# Fitting a minibinder to LexA

A phenylalanine, flanked by a valine and an arginine, lies in the last strand of the transcriptional repressor LexA from Peptostreptococcaceae. That strand and a nearby helix form the site for a 63-residue minibinder.

Target sequence: VLDSNKYELGYGVQPEILQIPLVGQVTAGIPILSEHNIEKYIALPANLVKGSDSFALRIKGDSMVNAGILNNDFVIVDKKYQAINNEIVVAIVHNEYATVKRFKKSDDCIILKPENDYMDSIVLNSKDVSIVGIVTGVFRVL

Starting binder: DDEEIEFQLLGPKNTLYIILRREGNIFSLEVRDTDGNELKLESDSEEVILSAFIKVIDIFRSQ

Folding the sequences together gives this model.
């Protein structure tokens, strides 16, 4: 699809690079983008992120493998306090622990669904779940 | 000294899968979306591949 004008497109396309915080842990009761949670910053092209408050999060475990999110992957997260059905969220449950799951809200209930054949969904009262952000991308270095 | 980075970009109706690879002095970009669109590009210029990578993301984000 590239043509003979690709050098001109290369000169005319200068990507903005953003320093995105990499959150090592999500601690209940501490703001997600606090110094306590930030492990380091990583450089990403600006068009990979949706907002100025975006961050990366290192994934631990296999609860989302059917969504293509593997242990030790990084997820790119758009910071938000609300989600729509079928989005993948970062959430704090019972003000105690963080999780990454598929989101569904029905009435006063939130269902946090793992994407793993061997794990069951968690049904919670909406008041027991705090949305931290929406996963908009995944990357891994091989 | 081979390297590979895989990306998934999650949109409201589509997912974009991207592989950036370096094998020796050849750089490559492979792109596929859930609608069946594909792109494969190789070059000995890293700048060519990175420019294509940025443009593909712009196109995907513009919907």
């Amino acid at each position: 699809v590239l043509d003979s004008n690709k050098y001109e497109l290369g000169y005319g396309v200068q990507p903005e690079i953003l320093q995105i915080p990499l959150v090592g842990q999500v601690t209940a009761g501490i703001p997600i983008l606090s110094e306590h949670n930030i492990e380091k910053y990583i450089a990403l092209p600006a068009n990979l992120v949706k907002g100025s408050d975006s961050f990366a999060l290192r994934i631990k475990g296999d609860s989302m493998v059917n969504a293509g999110i593997l242990n030790n992957d990084f997820v790119i997260v758009d910071k938000k306090y609300q989600a729509i059905n079928n989005e993948i969220v970062v959430a704090i449950v019972h003000n105690e622990y963080a999780t990454v799951k598929r989101f569904k809200k029905s009435d006063d209930c939130i269902i946090l669904k793992p994407e793993n054949d061997y794990m069951d969904s968690i049904v919670l009262n909406s008041k027991d779940v705090s949305i931290v952000g929406i996963v908009t991308g995944v990357f891994r270095v091989l | 000294d081979d390297e590979e980075i895989e990306f998934q970009l999650l949109g409201p109706k589509n997912t974009l899968y991207i592989i950036l690879r370096r094998e020796g002095n050849i750089f490559s970009l492979e792109v596929r979306d859930t609608d069946g669109n594909e792109l494969k590009l190789e070059s000995d210029s890293e700048e060519v591949i990175l420019s294509a990578f940025i443009k593909v993301i712009d196109i995907f984000r513009s919907q």

All structures and binding outcomes here are computed predictions, and none has been measured.

At the start, the binder's first strand pairs with the target's last, while the binder's helix lies against target P15, P45, N47 and L48. Each variant is made from and compared with the reference, the best design so far. Replacements always name binder residues, and the partners they touch belong to the target.

## Variant 1: I57V

Problem: I57, in the binder's helix, rests against target N47 and L48. Is predicted binding tighter or looser after I57V?

Solution: Neither, really, so the reference stays. Valine keeps both partners, and a shift in pose brings binder F53 against target L48, which may offset the lost methyl group.

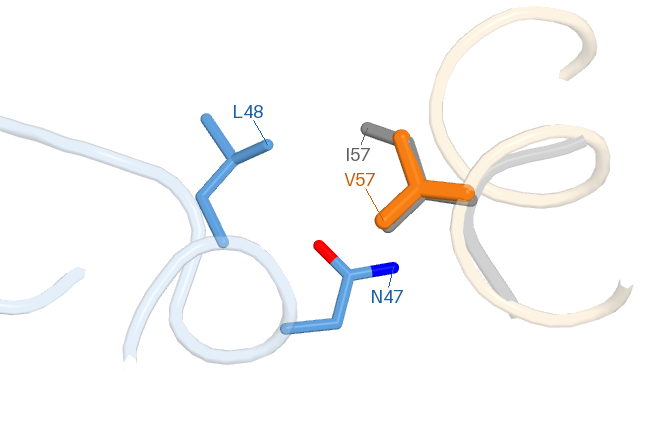
I57V beside target N47 and L48, with the old side chain gray, the new one orange and target residues blue. Dashes in these pictures mark polar contacts in a single prediction; only those that persist from model to model count as bonds in the text.

## Variant 2: L41V

Problem: L41, in the binder's fourth strand, has no consistent target partner. Is the L41V variant predicted to bind worse than the reference?

Solution: No, they are comparable, and leucine stays. Valine only grazes target V1, so this position probably contributes little in this pose.

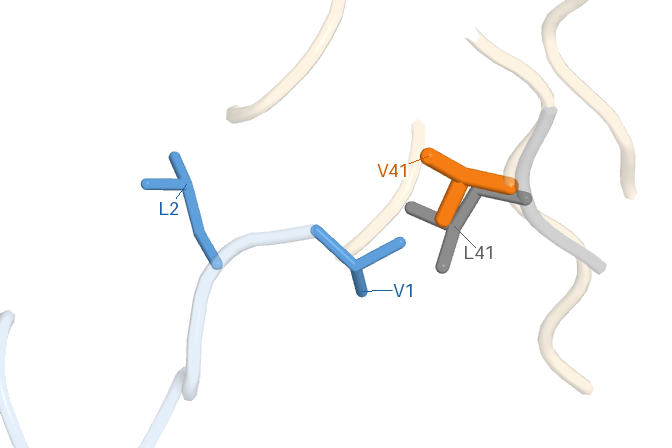
L41V with target V1 and L2.

## Variant 3: E6W

Problem: E6, in the first strand, makes a backbone hydrogen bond and a salt bridge with target R140 and touches L142. What is the verdict on E6W: tighter, looser or the same predicted binding?

Solution: About the same, and it is not kept. Tryptophan loses the salt bridge but retains the backbone bond and the L142 contact as the pose moves. The charge pair appears dispensable here.

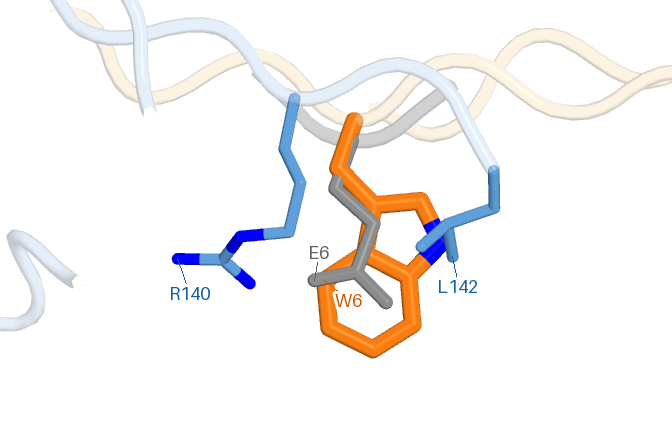
E6W with target R140 and L142.

## Variant 4: L9S

Problem: Binder L9, in the first strand, leans on target L48. Does L9S help predicted binding, hurt it or leave it alone?

Solution: It hurts greatly, and leucine stays. The binder can no longer be placed reliably, so there are no new contacts to read. Small, polar serine probably removes a hydrophobic support for the strand.

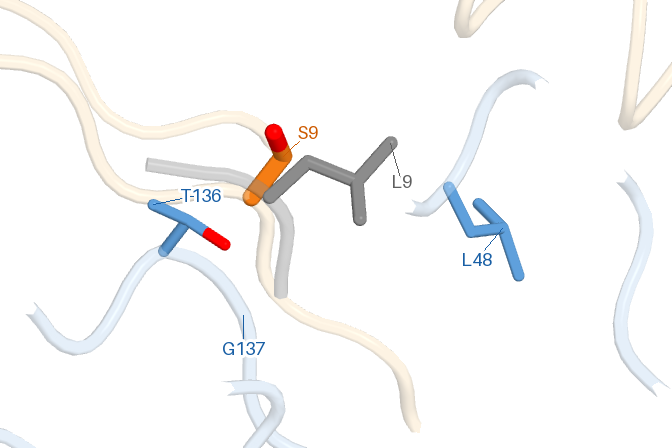
L9S with target L48, T136 and G137.

## Variant 5: E6D/I54Y

Problem: Binder E6 pairs with target R140 and touches L142. In the helix, I54 meets target P15 and P45 and has a backbone hydrogen bond to N47. Is E6D/I54Y predicted to be the better binder?

Solution: Yes, predicted better, and it becomes the reference. D6 keeps its bonds to R140 but leaves L142, while Y54 retains the old contacts and adds target Q14. Elsewhere, binder L41 meets target L9, and binder S51 bonds to the backbone of target G12. The broad ring may cover the target loop better, though neither replacement is tested alone.

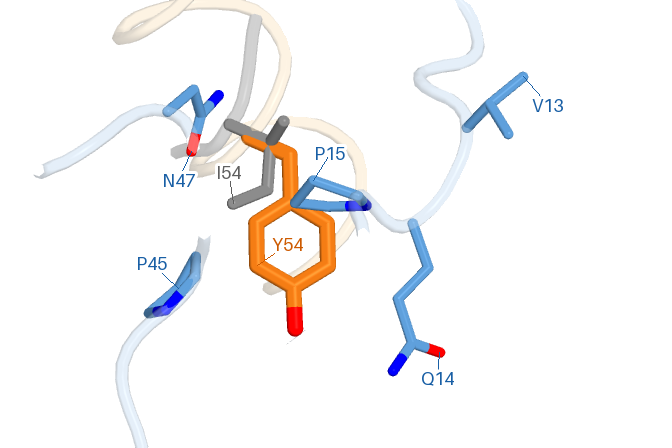
I54Y with target V13, Q14, P15, P45 and N47.

## Variant 6: Q8L

Problem: Q8, in the first strand, pairs with and touches target V138 and hydrogen-bonds to the backbone of G68. Should Q8L be considered a predicted downgrade?

Solution: No, it is essentially a lateral move, and glutamine stays. Leucine trades the G68 bond for packing there and keeps the V138 contacts. The backbone pairing may matter more than the side chain.

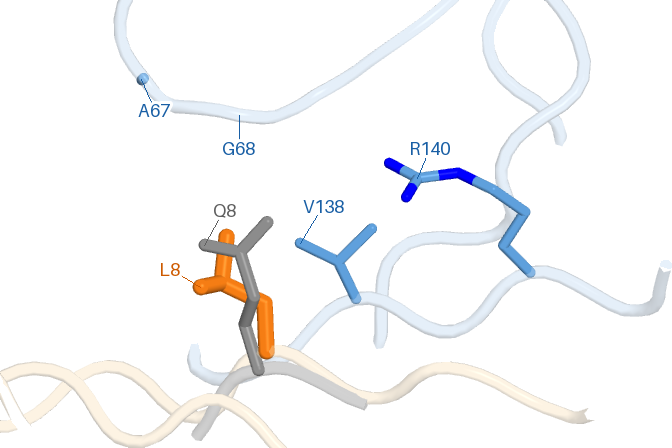
Q8L with target A67, G68, V138 and R140.

## Variant 7: K55G/I59H

Problem: In the helix, K55 touches target G12, and I59 lies against target Y7. Is predicted binding tighter or looser after K55G/I59H?

Solution: Looser, so the reference stands. G55 only brushes Y7, and H59 rests on target K6. Binder V56 also loses Y7, and binder D33 loses its salt bridge to K6. Glycine may weaken the helix, or histidine may suit the aromatic ring less well than isoleucine; the effects cannot be separated.

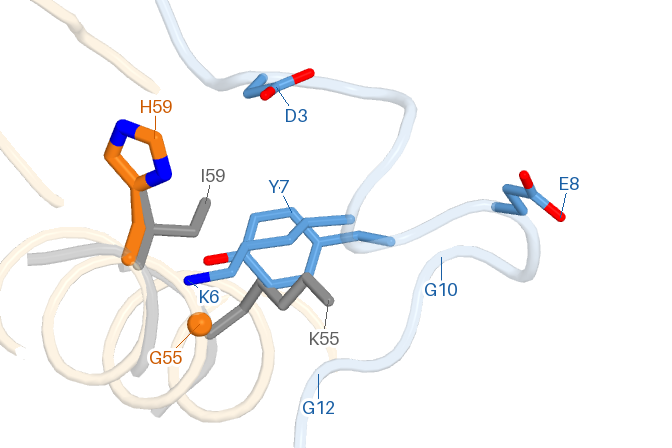
K55G/I59H with target residues including K6, Y7 and G12.

## Variant 8: L10F

Problem: L10, in the first strand, touches target V135 and T136 and pairs with the T136 backbone. Is L10F predicted to bind worse than the reference?

Solution: No, better, and it is carried forward. Phenylalanine preserves those contacts and also reaches target I88, G137 and V138. Its ring probably covers more of this largely hydrophobic patch than leucine can.

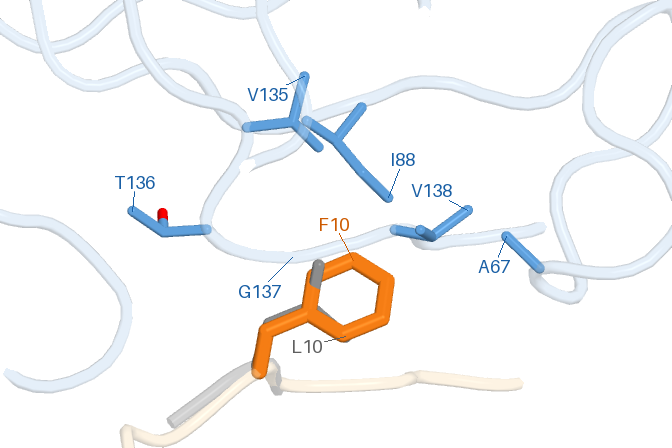
L10F with target A67, I88 and V135 through V138.

## Variant 9: K55L/R61Q

Problem: In the helix, K55 now touches target L9. R61 hydrogen-bonds to the backbones of target N47 and L48, close to the positive charge of K50. Does K55L/R61Q give tighter, looser or the same predicted binding?

Solution: Looser, and neither replacement is kept. L55 has no lasting partner, while Q61 keeps the N47 bond, gains one to K50 and loses the one to L48. The lost contacts may outweigh any relief from charge repulsion, but either replacement could be responsible.

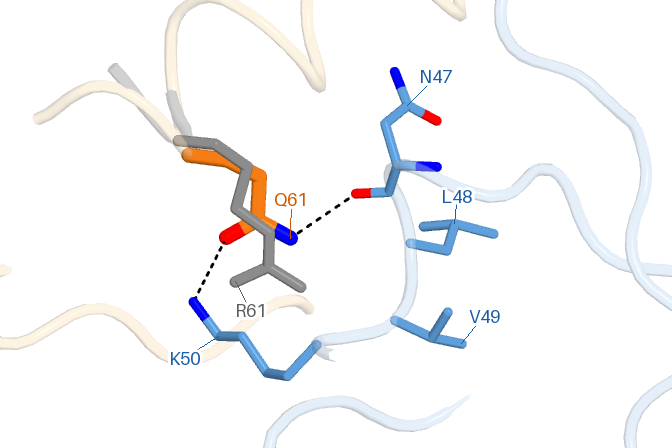
R61Q with target N47, L48, V49 and K50.

## Variant 10: F10S

Problem: Binder F10 covers target I88 and V135 through V138. How does F10S rate for predicted binding: helpful, harmful or neutral?

Solution: Very harmful, so phenylalanine stays. Serine retains only the backbone bond to T136, and the salt bridge from binder D6 to target R140 disappears too. Backbone pairing alone seems insufficient at this position.

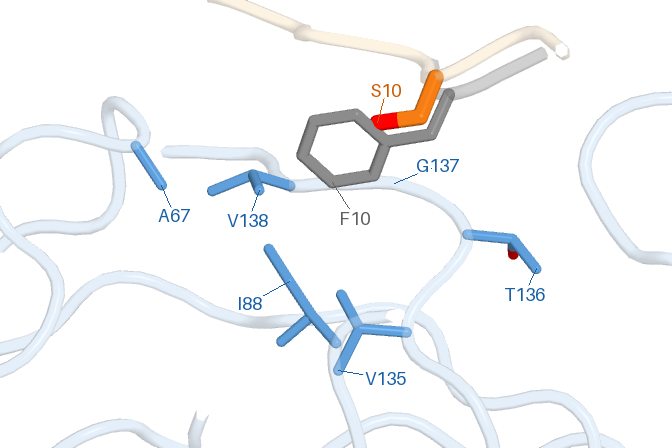
F10S with target A67, I88 and V135 through V138.

## Variant 11: D58N

Problem: D58, in the helix, hydrogen-bonds to target N47. Is the D58N variant predicted to be the better binder?

Solution: No, predicted comparable, and aspartate stays. Asparagine also bonds to N47, suggesting that a polar group suffices without a charge. New contacts elsewhere, including binder F53 against target P45, bring no evident gain.

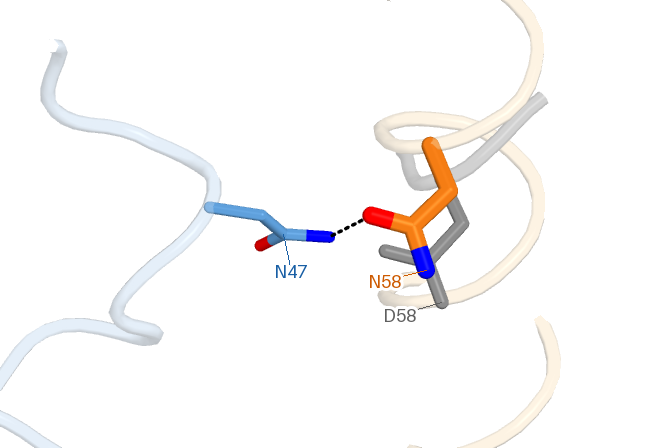
D58N with target N47.

## Variant 12: E38R

Problem: E38, in the fourth strand, only skims target S4. Should the charge reversal E38R count as a predicted downgrade?

Solution: No, it is a sideways step, and the reference holds. R38 makes a backbone hydrogen bond to target N5. This peripheral position appears to accept either charge.

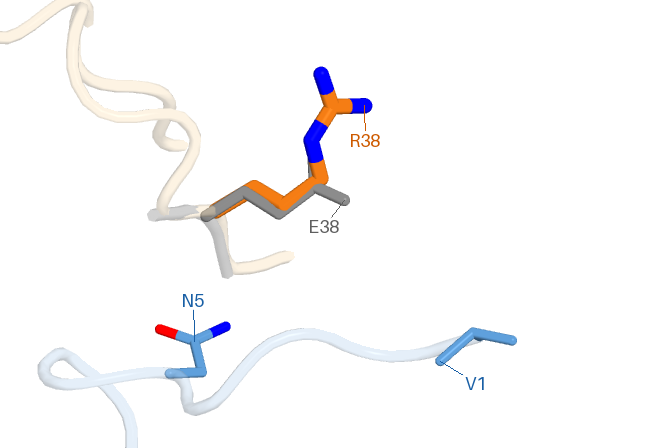
E38R with target V1 and N5.

## Variant 13: Q8R/K55R

Problem: Binder Q8 pairs with and rests on target V138, while K55 touches target L9. Is predicted binding tighter or looser after Q8R/K55R?

Solution: Neither, really, and the pair is set aside. R8 keeps V138 and bonds to the backbone of target A67, while R55 moves to target G10 and G12. Binder F10 gains target I69, but D6 loses its salt bridge to R140. Gains and losses may cancel.

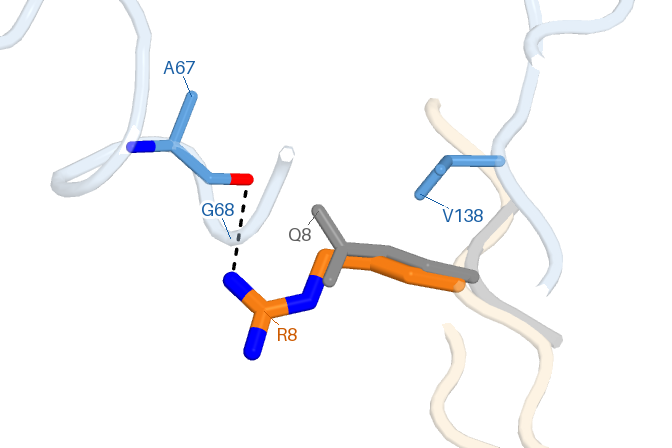
Q8R with target A67, G68 and V138.

## Variant 14: E4W/I5S

Problem: Early in the first strand, E4 pairs with and touches target L142, while I5 now has only faint contact with target R140 and V141. Is E4W/I5S predicted to bind worse than the reference?

Solution: Yes, far worse, and it is dropped. Both positions keep their contacts, which therefore do not explain the result. Losing a strand-favoring isoleucine might unsettle the binder, but tryptophan could also be the cause.

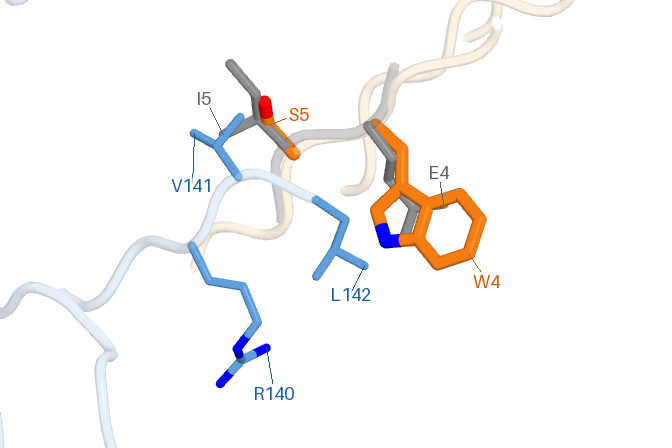
E4W/I5S with target R140, V141 and L142.

## Variant 15: F10Y

Problem: The ring of binder F10 lies across target I88 and V135 through V138. What is the verdict on F10Y: tighter, looser or the same predicted binding?

Solution: Much the same, and F10 remains. Tyrosine covers the same patch and adds a hydrogen bond to the backbone of target A67. Given the leucine and serine results, the aromatic ring seems to be what counts.

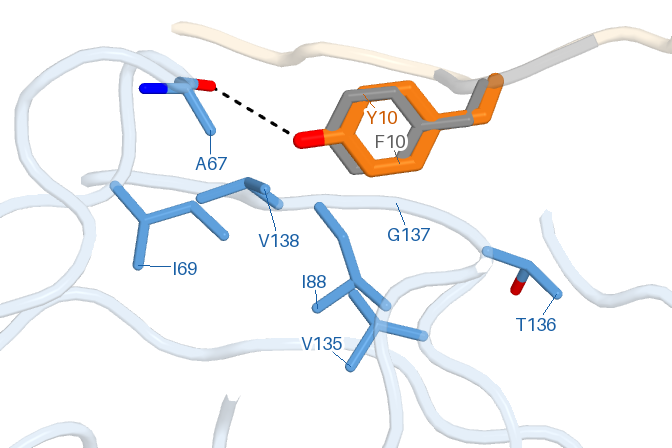
F10Y with target A67, I69, I88 and V135 through V138.

## Variant 16: L9V

Problem: Binder L9 still sits against target L48. Is L9V predicted to help, hurt or be neutral?

Solution: It is predicted to hurt, and leucine stays. Valine scarcely reaches target L48, T136 and G137. It costs less than serine did earlier, suggesting that both hydrophobicity and length matter.

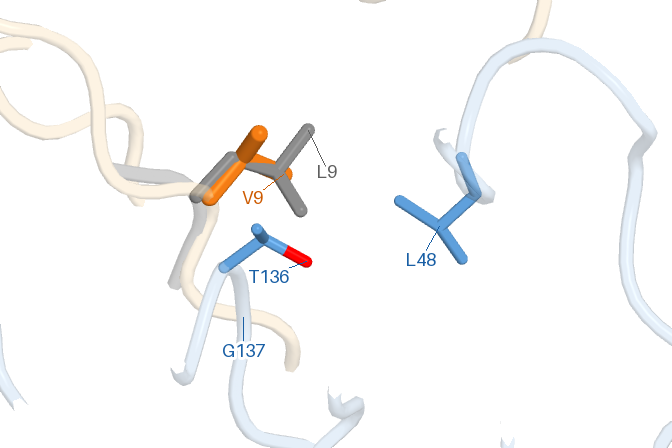
L9V with target L48, T136 and G137.

## Variant 17: E4Q

Problem: Binder E4 pairs with the backbone of target L142 and lies against that residue. Is E4Q predicted to be the better binder?

Solution: Yes, predicted better, and it becomes the reference. The contacts are unchanged and offer no explanation. Since L142 ends the target chain, a neutral amide might avoid repulsion from the terminal carboxylate.

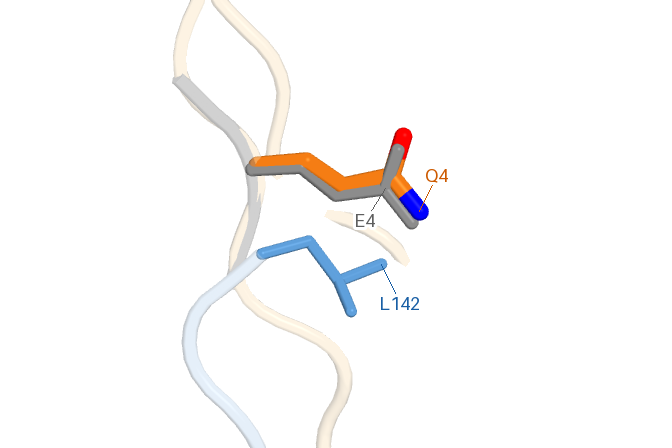
E4Q with target L142.

## Variant 18: Q8R/I57V

Problem: Binder Q8 now bonds to the backbone of target A67 as well as engaging V138, and I57 touches target N47 and L48. Should Q8R/I57V be considered a predicted downgrade?

Solution: Yes, a downgrade, so the reference stands. Both positions keep their partners, and binder I5 and F10 even gain target F139 and I69, respectively, leaving the decline unexplained. Each replacement appeared in a neutral variant earlier, so tolerance may depend on the surrounding sequence.

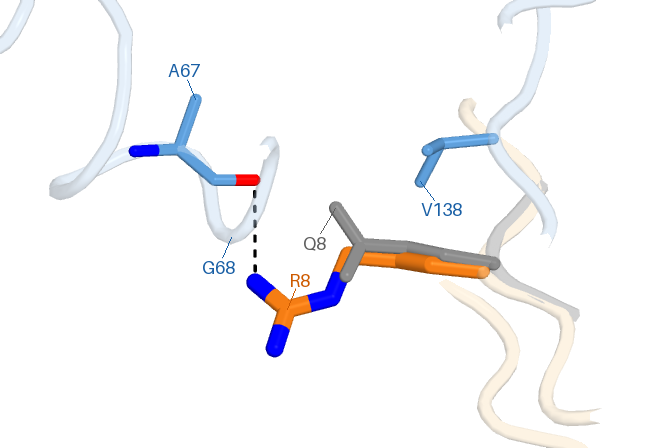
Q8R with target A67, G68 and V138.

## What this target wants

The best design is variant 17, which carries E4Q/E6D/L10F/I54Y. It is predicted to bind far better than the start, with a confidently modelled interface.

Final binder: DDEQIDFQLFGPKNTLYIILRREGNIFSLEVRDTDGNELKLESDSEEVILSAFYKVIDIFRSQ

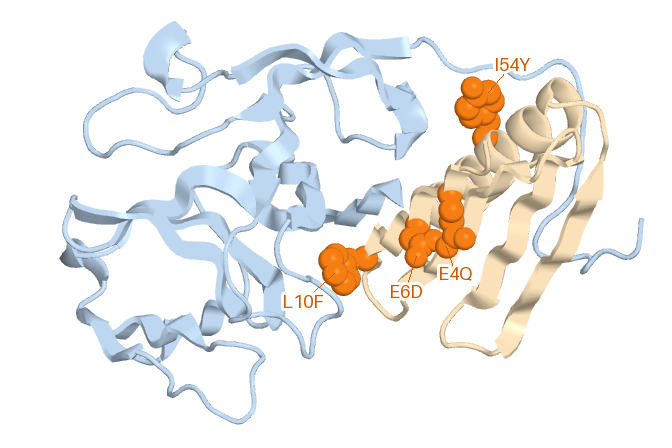
The final complex, with the target pale blue, the binder pale orange and the side chains of E4Q/E6D/L10F/I54Y as orange spheres.

The predictions favor a binder strand whose positions 4, 6, 8 and 10 pair with the backbones of target L142, R140, V138 and T136. The clearest side-chain preferences are an aromatic ring at 10, over target I88 and V135 through V138, and leucine at 9, reaching target L48. Glutamine is preferred to glutamate at 4, while 6 and 8 are more permissive. Binder F7, never varied, touches target L48 and F139.

In the helix, the favored design places tyrosine at 54 against target Q14, P15 and P45, although its benefit is seen only together with E6D. It has an aliphatic residue at 57 and a hydrogen-bond partner for target N47 at 58. Binder L16, V31, D33, N37, V56 and I59 gather around target Y7.

The predictions argue against serine at 9 or 10 and valine at 9. They also disfavor E4W/I5S, K55G/I59H, K55L/R61Q and Q8R/I57V as pairs, without singling out either member.